The target is an N-acetyltransferase from Vibrio, or possibly one domain of it, and the binder is an antibody Fv with a heavy and a light chain.

Target sequence: MSKTEAENRLTWGEIVNQRIDIRMSCSEDAYDIWQLMCEHADYEGHTLVVSGQLQTLQNQTYPAAIWVVEIDGSIVGYMSLIKQFSTWDMNHYLYLDCLYLRLEVRGKGLGKAMLMKASEFAQERSLSEIQWQTPTSNTNAIGFYHRLGAIDKEKQRFFWNHNEFN

Starting binder: VH: EVQLVESGGGLVKPGGSLRLSCAASGFAFEYYAMHWVRQAPGKGLEWVSSILRVSTYVYYADSVKGRFTISRDNSGNSLFLQMNSLRVEDTAVYYCARLGSGSYLSPSPDNFGNWGQGTLVTVSS VL: QSVLTQTPSASGTPGQRVTISCSGSRSNVAHSYVYWFQQFPGAAPQLLIYRNSNRASGVPARFSGSKSDTSASLAISGLRSEDEAHYYCAAVDANVDGWVFGGGTKVTVL

Modelled complex:
């Protein structure tokens, strides 16, 4: 893990003459992650209104692994990875819940590098598959995932506020 | 070079209003969260308000919540603070500041801790 | 009044080491980067230390920052007369969803 991470950092640092680190988050990243989450939600047409979110990020009391992209001390991207269970396979897989990069750092191979880190994270935990979803309107991301070799399957995602029906 | 220039301070009576402005230059203003920090005469620094890159995310100190409104104009590289229902305890020098994290567009030390010279607000009967 | 507690003053003779403390909590210093600002009389604050221990551009090596648990510290080794100023610690606080500052420490060079 550490050798591959070091190699990835040097390659990107050399290309842009900057120090790049794709790493697991620590509690001190909480404020930066929170700001990125606000930007990510806005990009998808939502507004985050949950109170106490920064505190949860600081305390790391969420059931996920959050990774960050750091360039010269600035956190410019994040991804969240959730260990999930497949009933049919009777085994676990990695679910990529969020992946976001600020606009100014896109198109530099960082998205691919983040997915490679997710792959390493999954391999270290004997998880053979990574799954995620993206809005059908996000044609740029879909194109990127297809070029990576990912295969999409169409499904409908339902949201049911079951406590509100009478 | 990063520059932040505040204006709009002055003398006002309790219950009055003022609008502060901060003109930013030397950096890509739209990529940074921006802040107002105040300093009462002879006192320490007090955070007042923050606005994120996405301008709908605004935050206020409890002491000003409901009375002050932060906003930004990214095309005009400007930060604003509308101060209503002013009180004597709001008397301070008001600083425009770029604190903490932001874009990677400049070297790391240059991404933090830039302050303007401040504008004085005096609230007095 | 201040959320972060700083010693109000510190003093030393030229060449001495002066240490300034900054006491916070789990909602700020323990889980947020600590910043230090230097303020000369009549001037705006200037960044001194960012992200706990990194010196801002142009800051002499005699300034150092550190953090342990809920406390942060600024040390000035080899004190000089030009170091006479107010020093403030700052961090993001998760209960405030914003920044908090220490009350400031006046450093006097004797």
């Amino acid at each position: 893990m550490s050798k591959t991470e070091a190699e990835n950092r040097l390659t990107w640092g050399e290309i842009v003459n900057q120090r790049i680190d794709i790493r697991m988050s620590c509690s001190e990243d909480a404020y930066d992650i929170w700001q990125l989450m606000c930007e990510h939600a806005d990009y998808e047409g939502h507004t985050l209104v949950v109170s106490g979110q920064l505190q949860t990020l600081q305390n790391q009391t969420y059931p996920a692994a959050i990774w960050v992209v750091e360039i010269d001390g600035s956190i410019v991207g994040y991804m969240s990875l959730i260990k999930q269970f497949s009933t049919w396979d009777m085994n676990h897989y990695l679910y990529l819940d969020c992946l976001y990069l600020r606009l100014e750092v896109r198109g530099k191979g960082l998205g691919k590098a983040m997915l490679m880190k997710a792959s390493e994270f999954a391999q270290e935990r004997s998880l053979s598959e990574i799954q995620w979803q993206t809005p059908t309107s996000n044609t740029n991301a879909i194109g990127f995932y297809h070029r990576l070799g990912a295969i999409d399957k169409e499904k409908q995602r339902f949201f049911w506020n079951h406590n509100e029906f009478n | 070079e990063v520059q932040l220039v505040e204006s709009g301070g002055g003398l006002v009576k309790p219950g009055g209003s003022l609008r502060l402005s901060c003109a930013a230059s030397g950096f890509a203003f739209e990529y940074y969260a921006m802040h107002w920090v105040r300093q009462a005469p002879g006192k320490g620094l007090e955070w007042v308000s923050s606005i994120l890159r996405v301008s709908t995310y605004v935050y206020y100190a409890d002491s000003v919540k409901g009375r002050f409104t932060i906003s930004r104009d990214n095309s005009g590289n400007s930060l604003f603070l509308q101060m209503n229902s002013l009180r004597v305890e709001d008397t301070a020098v008001y600083y425009c500041a770029r604190l903490g994290s932001g874009s990677y567009l400049s070297p790391s030390p240059d991404n933090f801790g830039n302050w303007g010279q401040g504008t004085l607000v005096t609230v007095s009967s | 009044q201040s959320v972060l507690t700083q010693t109000p003053s510190a003093s030393g003779t030229p060449g001495q080491r002066v240490t300034i403390s900054c006491s916070g909590s789990r909602s700020n210093v323990a889980h947020s980067y600590v910043y230090w600002f230097q303020q000369f009389p009549g001037a705006a604050p200037q960044l001194l230390i960012y992200r706990n221990s990194n010196r801002a551009s142009g800051v002499p090596a005699r300034f150092s920052g550190s953090k342990s648990d809920t406390s942060a510290s600024l040390a000035i080794s080899g004190l000089r007369s030009e170091d006479e100023a107010h020093y403030y610690c700052a961090a993001v606080d998760a209960n405030v969803d914003g920044w908090v500052f220490g009350g400031g420490t006046k450093v006097t060079v004797l």

The site is largely helical and rich in acidic residues, among them Glu28, Glu39, Asp42 and Glu104. Between these lie the less polar Tyr31, Trp34, Cys38 and Leu54, with strands and loops completing the surface. Residues are numbered sequentially along each chain, without an antibody numbering scheme.

Nothing here is tested at the bench: all structures and effects on binding are a model's predictions. Each variant is made from, and compared with, the best design so far, called the template.

## Variant 1: Heavy-chain 57 and 111, light-chain 33

The binder bearing heavy-chain Tyr57Asp and Asn111Gly with light-chain Tyr33Glu is predicted to fall far short of the template. In the template, Tyr57 of CDR-H2 lies against target Cys38 and Thr47 and hydrogen-bonds to the Leu48 backbone. Tyr33 of CDR-L1 rests on target Glu28, while Asn111 has no steady contact. The variant cannot be placed reliably. Trading rings for carboxylates on an acidic surface plausibly hurts, but no single change can be blamed.

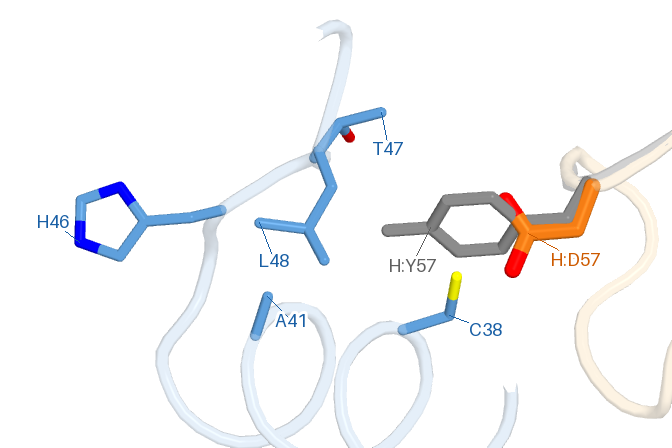
Heavy-chain Tyr57Asp, overlaid on the template's pose near target Cys38, Thr47 and Leu48, with the old side chain gray, the new one orange and target residues blue. Here and below, any dashes link polar atoms that lie close in one sampled model; a bond that most other predictions lack is treated as absent in the text.

## Variant 2: Heavy-chain 56

With heavy-chain Thr56Ser, the interface is predicted to bind no differently. Neither side chain at this CDR-H2 position keeps in contact with the target, so the lost methyl group appears dispensable. The template is unchanged.

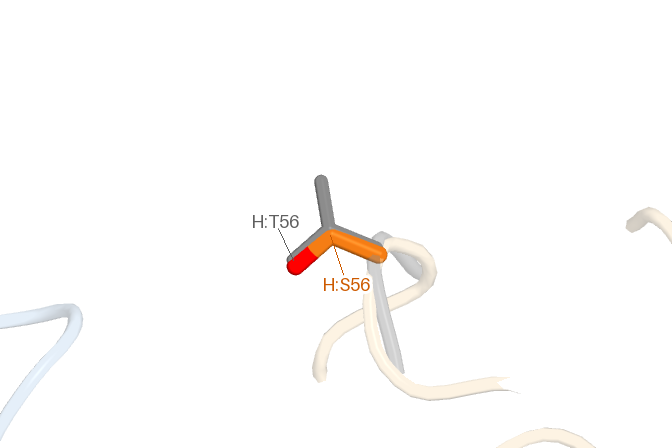
Heavy-chain Thr56Ser, with no target residue near enough to draw.

## Variant 3: Heavy-chain 57, light-chain 27 and 52

Heavy-chain Tyr57Lys, light-chain Ser27Lys and light-chain Asn52Ser together give a binder that greatly underperforms the template in the model. Besides the Tyr57 contacts, the template has hydrogen bonds from the Ser27 backbone to target Gln58 and from Asn52 to target Glu28. The variant finds no dependable pose. Added positive charge evidently does not make up for what is disturbed, though the individual effects cannot be separated.

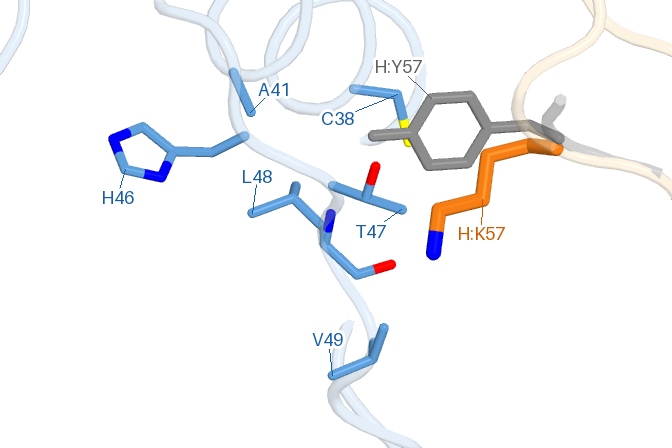
Heavy-chain Tyr57Lys, overlaid on the template's pose near target Cys38, Thr47 and Leu48.

## Variant 4: Light-chain 33

Once light-chain Tyr33Phe is made, the binder is expected to grip the target far more loosely. Tyr33 packs against target Glu28, and phenylalanine keeps the ring, yet the modelled complex becomes uncertain. Packing alone does not explain this. The hydroxyl may matter in such polar surroundings, with target Asp29 and Arg23 nearby.

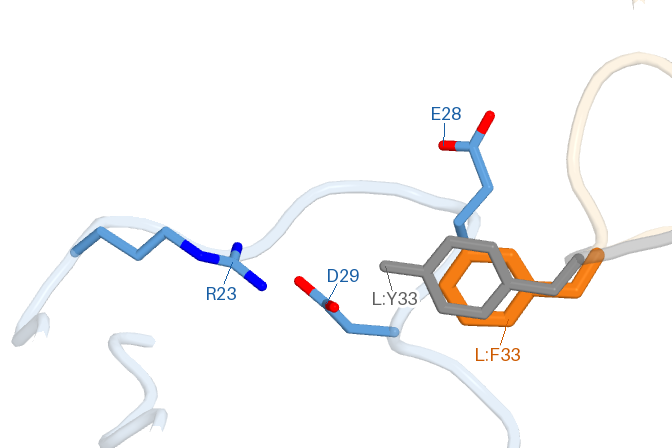
Light-chain Tyr33Phe beside target Arg23, Glu28 and Asp29.

## Variant 5: Light-chain 97

For light-chain Asp97Val, the model expects binding to fall sharply. Asp97, in CDR-L3, lies against target Trp34, whereas the valine variant has no trustworthy placement. A nonpolar side chain might seem a good partner for tryptophan, but valine branches close to the backbone and may fit this loop poorly.

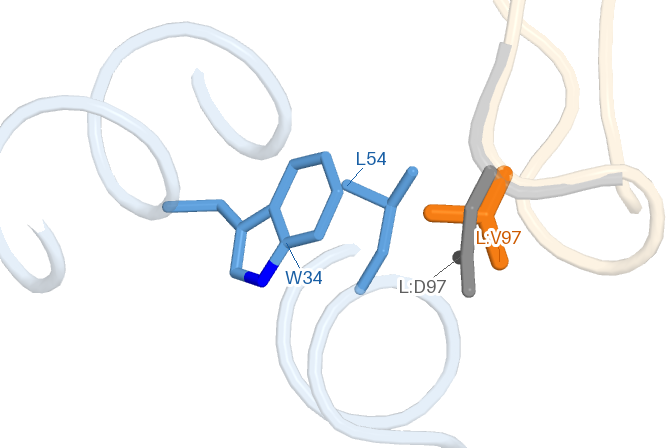
Light-chain Asp97Val, overlaid on the template's pose near target Trp34 and Leu54.

## Variant 6: Heavy-chain 54

The binder bearing heavy-chain Val54Arg is predicted to perform far below the template. Val54, in CDR-H2, sits against target Glu39 and Asp42. Arginine could in principle form salt bridges with them, but no convincing complex emerges. The space may suit only a compact side chain.

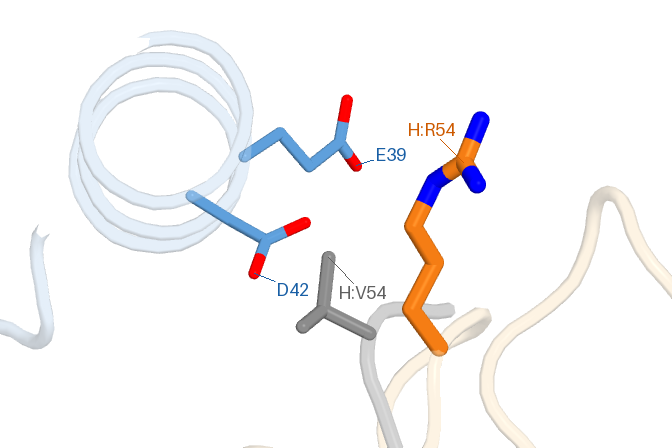
Heavy-chain Val54Arg, overlaid on the template's pose near target Glu39 and Asp42.

## Variant 7: Heavy-chain 57

For the heavy-chain Tyr57Phe variant, the modelled interface binds much worse. Phenylalanine retains the ring that covers target Cys38 and Thr47 but cannot hydrogen-bond to the Leu48 backbone, and the pose is no longer secure. Since only the hydroxyl is removed, that bond is probably an anchor, which also fits the aspartate and lysine results here.

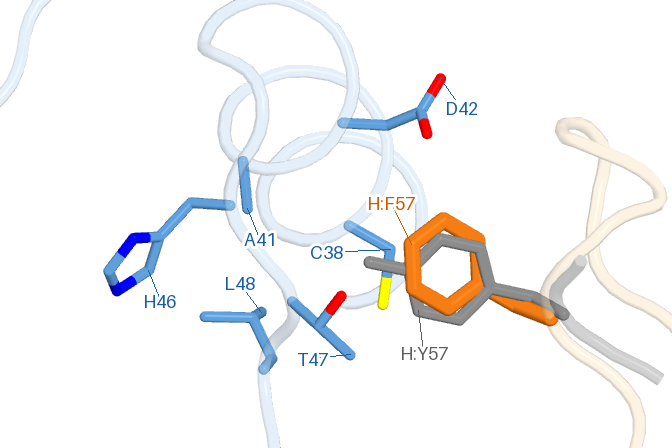
Heavy-chain Tyr57Phe beside target Cys38, Thr47 and Leu48.

## Variant 8: Heavy-chain 31

Assessed by the model, heavy-chain Tyr31Phe underperforms the template by a wide margin. This CDR-H1 tyrosine packs against target Glu104, and with phenylalanine the binder's position is unresolved. The template shows no hydrogen bond from the hydroxyl, so the contacts leave the size of the loss unexplained.

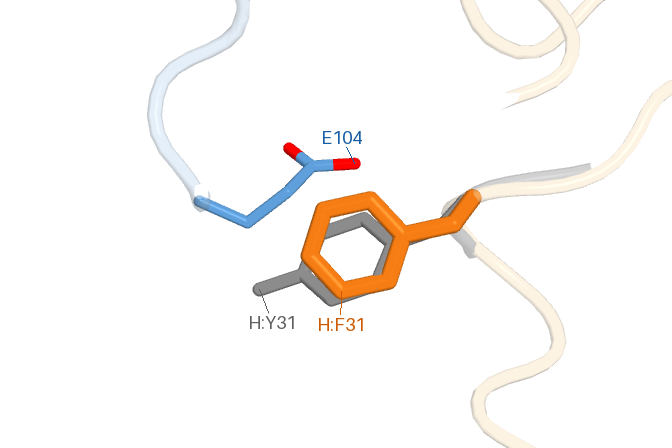
Heavy-chain Tyr31Phe, overlaid on the template's pose near target Glu104.

## Variant 9: Light-chain 92

With light-chain Val92Thr, the predicted grip on the target is much looser. Val92, in CDR-L3, packs against the ring of target Tyr31. Threonine has nearly the same shape but replaces a methyl with a hydroxyl, and the variant does not dock reliably. This contact seems to call for a nonpolar surface.

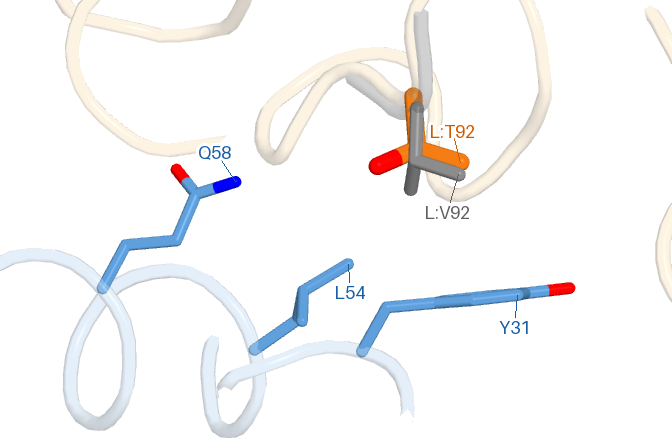
Light-chain Val92Thr, overlaid on the template's pose near target Tyr31, Leu54 and Gln58.

## Variant 10: Heavy-chain 31, 57 and 102

For heavy-chain Tyr31His, Tyr57Ser and Gly102Asn together, the model expects a steep drop in binding. Both replaced tyrosines contact the target, while Gly102 of CDR-H3 only grazes target Ser74 and Arg102. No clear binding mode remains. Serine has a hydroxyl but probably lacks the reach to bond with target Leu48, although any of these changes could contribute.

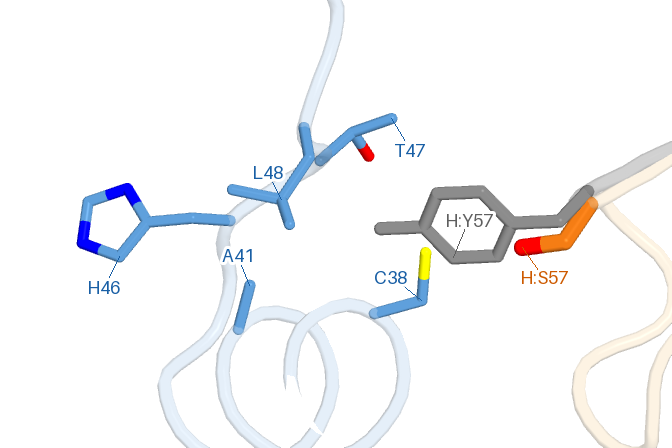
Heavy-chain Tyr57Ser, overlaid on the template's pose near target Cys38, Thr47 and Leu48.

## Variant 11: Heavy-chain 54

The binder bearing heavy-chain Val54Lys is predicted to do far worse than the template. Like arginine, lysine replaces the close packing against target Glu39 and Asp42 with an uncertain pose. Both results suggest that fit matters more here than opposite charge.

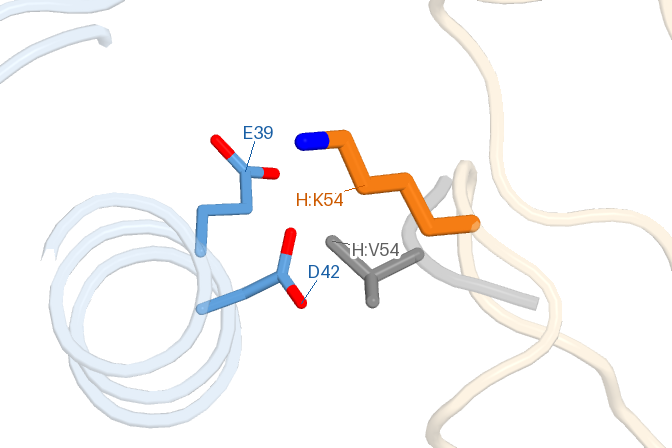
Heavy-chain Val54Lys, overlaid on the template's pose near target Glu39 and Asp42.

## Variant 12: Heavy-chain 101

For the heavy-chain Ser101Phe variant, predicted binding is about the same. Ser101, in CDR-H3, hydrogen-bonds to target Asp32, whereas phenylalanine lies against target Gly73 and Ser74. The new packing may roughly offset the lost bond. The starting design remains the template.

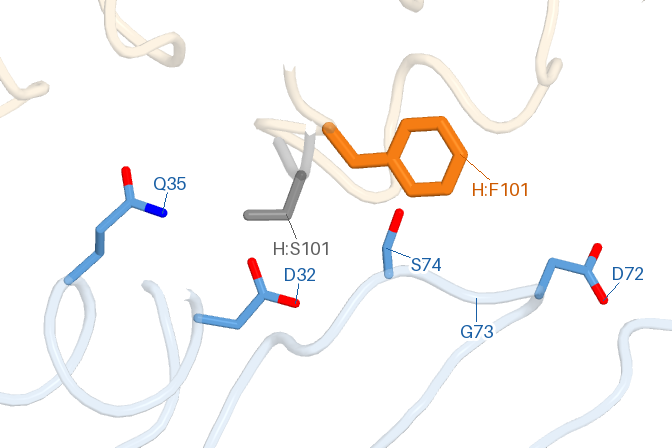
Heavy-chain Ser101Phe beside target Asp32, Gly73 and Ser74.

## Variant 13: Heavy-chain 56 and 110, light-chain 97

Heavy-chain Thr56Ser and Asp110Asn with light-chain Asp97Leu yield a binder that outperforms the template in the model. Neither heavy-chain position has a steady target contact before or after. At light-chain 97, aspartate against target Trp34 gives way to leucine against target Leu54.

Leucine is longer than valine and branches farther out, so it may reach a nonpolar partner without straining the loop. The variant also sheds negative charge, which may suit an acidic target. Thr56Ser alone is neutral, but the credit cannot be divided between the other changes. All three enter the template.

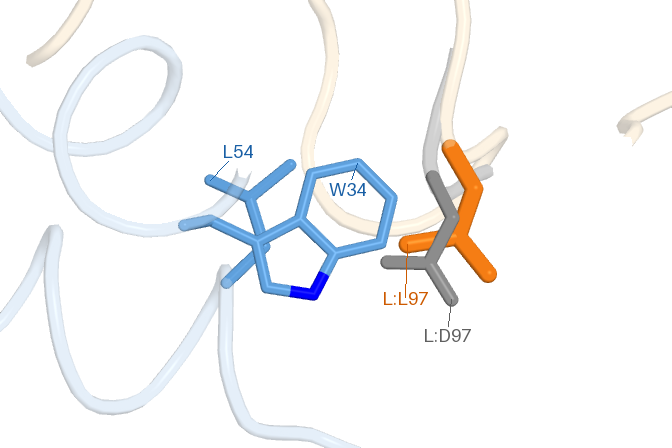
Light-chain Asp97Leu beside target Trp34 and Leu54.

## Variant 14: Light-chain 92

Once light-chain Val92Pro is made, the binder is expected to hold the target more tightly. Proline packs against target Tyr31 as valine does. Unlike threonine it keeps the contact nonpolar, and it may also stiffen CDR-L3. Elsewhere, heavy-chain Tyr104 gains packing against target Gln18 and Lys108 and a hydrogen bond to Lys108. The change is carried forward.

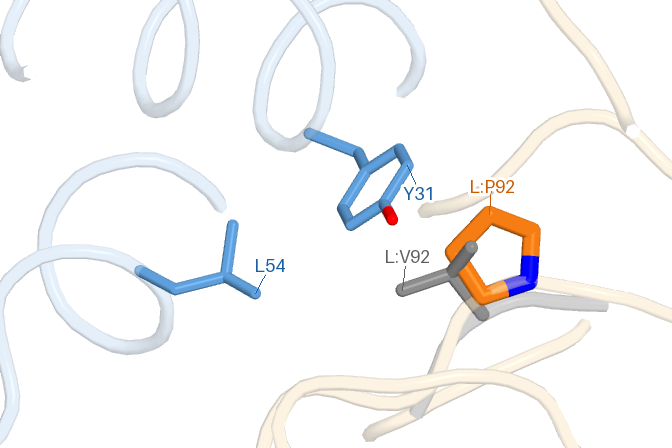
Light-chain Val92Pro beside target Tyr31 and Leu54.

## Variant 15: Heavy-chain 28

For heavy-chain Ala28Ser, the model expects binding to hold steady. Neither residue at this CDR-H1 position engages the target consistently, so the added hydroxyl apparently has nothing to offer. The template keeps alanine.

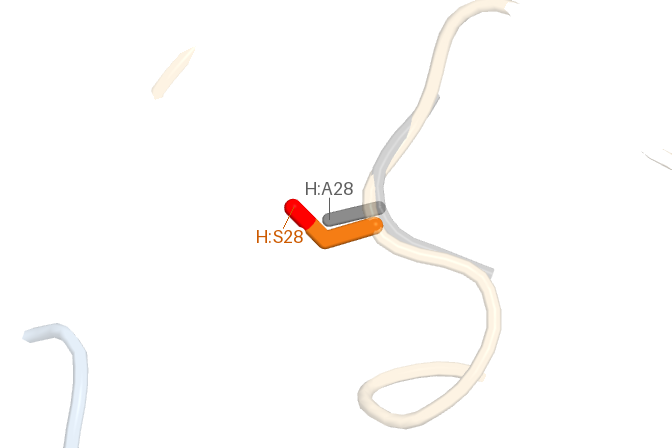
Heavy-chain Ala28Ser, with no target residue within drawing range.

## Variant 16: Light-chain 27

The binder bearing light-chain Ser27Gln is predicted to perform like the template. The hydrogen bond to target Gln58 comes from the backbone, which presumably explains why it survives the longer side chain. Heavy-chain Gly102 loses its backbone hydrogen bond to target Ser74, with little net effect. The change is not kept.

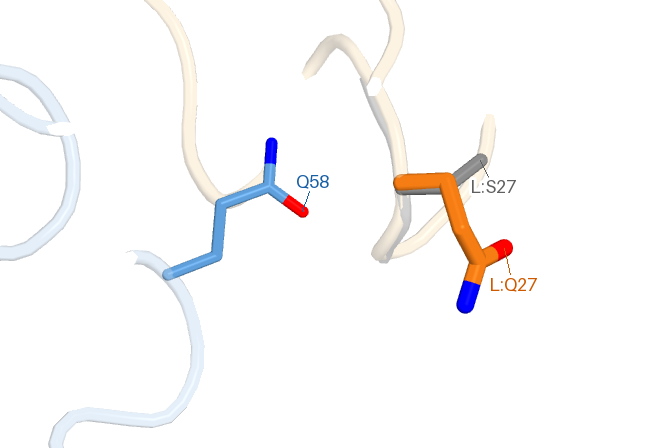
Light-chain Ser27Gln beside target Gln58.

## Variant 17: Heavy-chain 107

With heavy-chain Pro107Gly, the interface is predicted to bind better. Neither residue makes a steady target contact, but the nearby heavy-chain Tyr104 shifts. It gives up packing against target Gln18 and its hydrogen bond to Lys108, and gains packing against Ser74 and Val76 and a hydrogen bond to Glu104. Heavy-chain Arg53 also loses its salt bridge to target Glu39. Glycine may free CDR-H3 to seat Tyr104 more favorably. The change is kept.

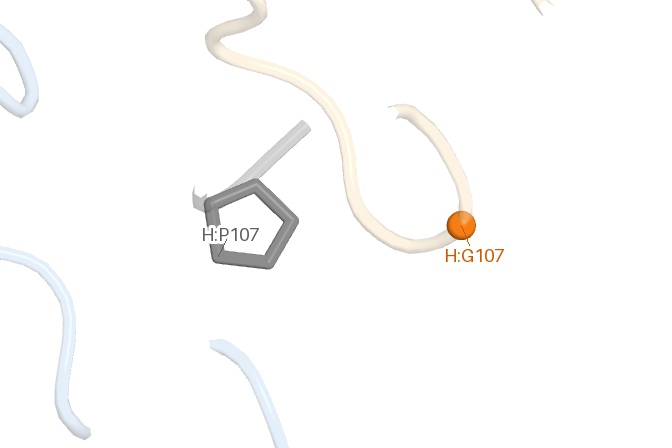
Heavy-chain Pro107Gly, with the old binder overlaid on the new pose and no target residue close enough to draw.

## The resulting design

Variant 17 is the best design overall, with a confidently modelled interface and predicted binding far better than at the start. It carries heavy-chain Thr56Ser, Pro107Gly and Asp110Asn, and light-chain Val92Pro and Asp97Leu.

Final binder: VH: EVQLVESGGGLVKPGGSLRLSCAASGFAFEYYAMHWVRQAPGKGLEWVSSILRVSSYVYYADSVKGRFTISRDNSGNSLFLQMNSLRVEDTAVYYCARLGSGSYLSGSPNNFGNWGQGTLVTVSS VL: QSVLTQTPSASGTPGQRVTISCSGSRSNVAHSYVYWFQQFPGAAPQLLIYRNSNRASGVPARFSGSKSDTSASLAISGLRSEDEAHYYCAAPDANVLGWVFGGGTKVTVL

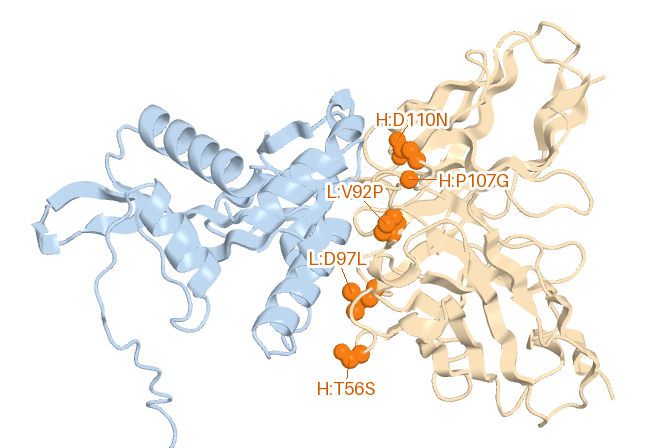
The whole final complex, with the target pale blue, the binder pale orange and the side chains that differ from the start as orange spheres.

## What the target wants

The predictions favor tyrosine, hydroxyl included, at heavy-chain 31 and 57 and light-chain 33. In the final model, heavy-chain Tyr57 bonds to the target Leu48 backbone, and light-chain Tyr33 bonds to target Asp29. They also favor compact valine at heavy-chain 54, and nonpolar CDR-L3 residues: proline at 92 against target Tyr31 and, less certainly, leucine at 97 against target Trp34 and Leu54.

Heavy-chain Tyr104 packs extensively against the target and appears to benefit from glycine at heavy-chain 107. Salt bridges join heavy-chain Arg53 to target Glu104, light-chain Arg51 to Glu70 and light-chain Lys67 to Glu28, though none of these binder residues is varied. Heavy-chain 28, 56 and 101 and light-chain 27 tolerate the single changes tried.

The predictions argue against phenylalanine in place of the three tyrosines tested, threonine at light-chain 92, valine at light-chain 97, and long basic side chains at heavy-chain 54. Acidic as this surface is, they give no support to adding positive charge at the expense of a close fit.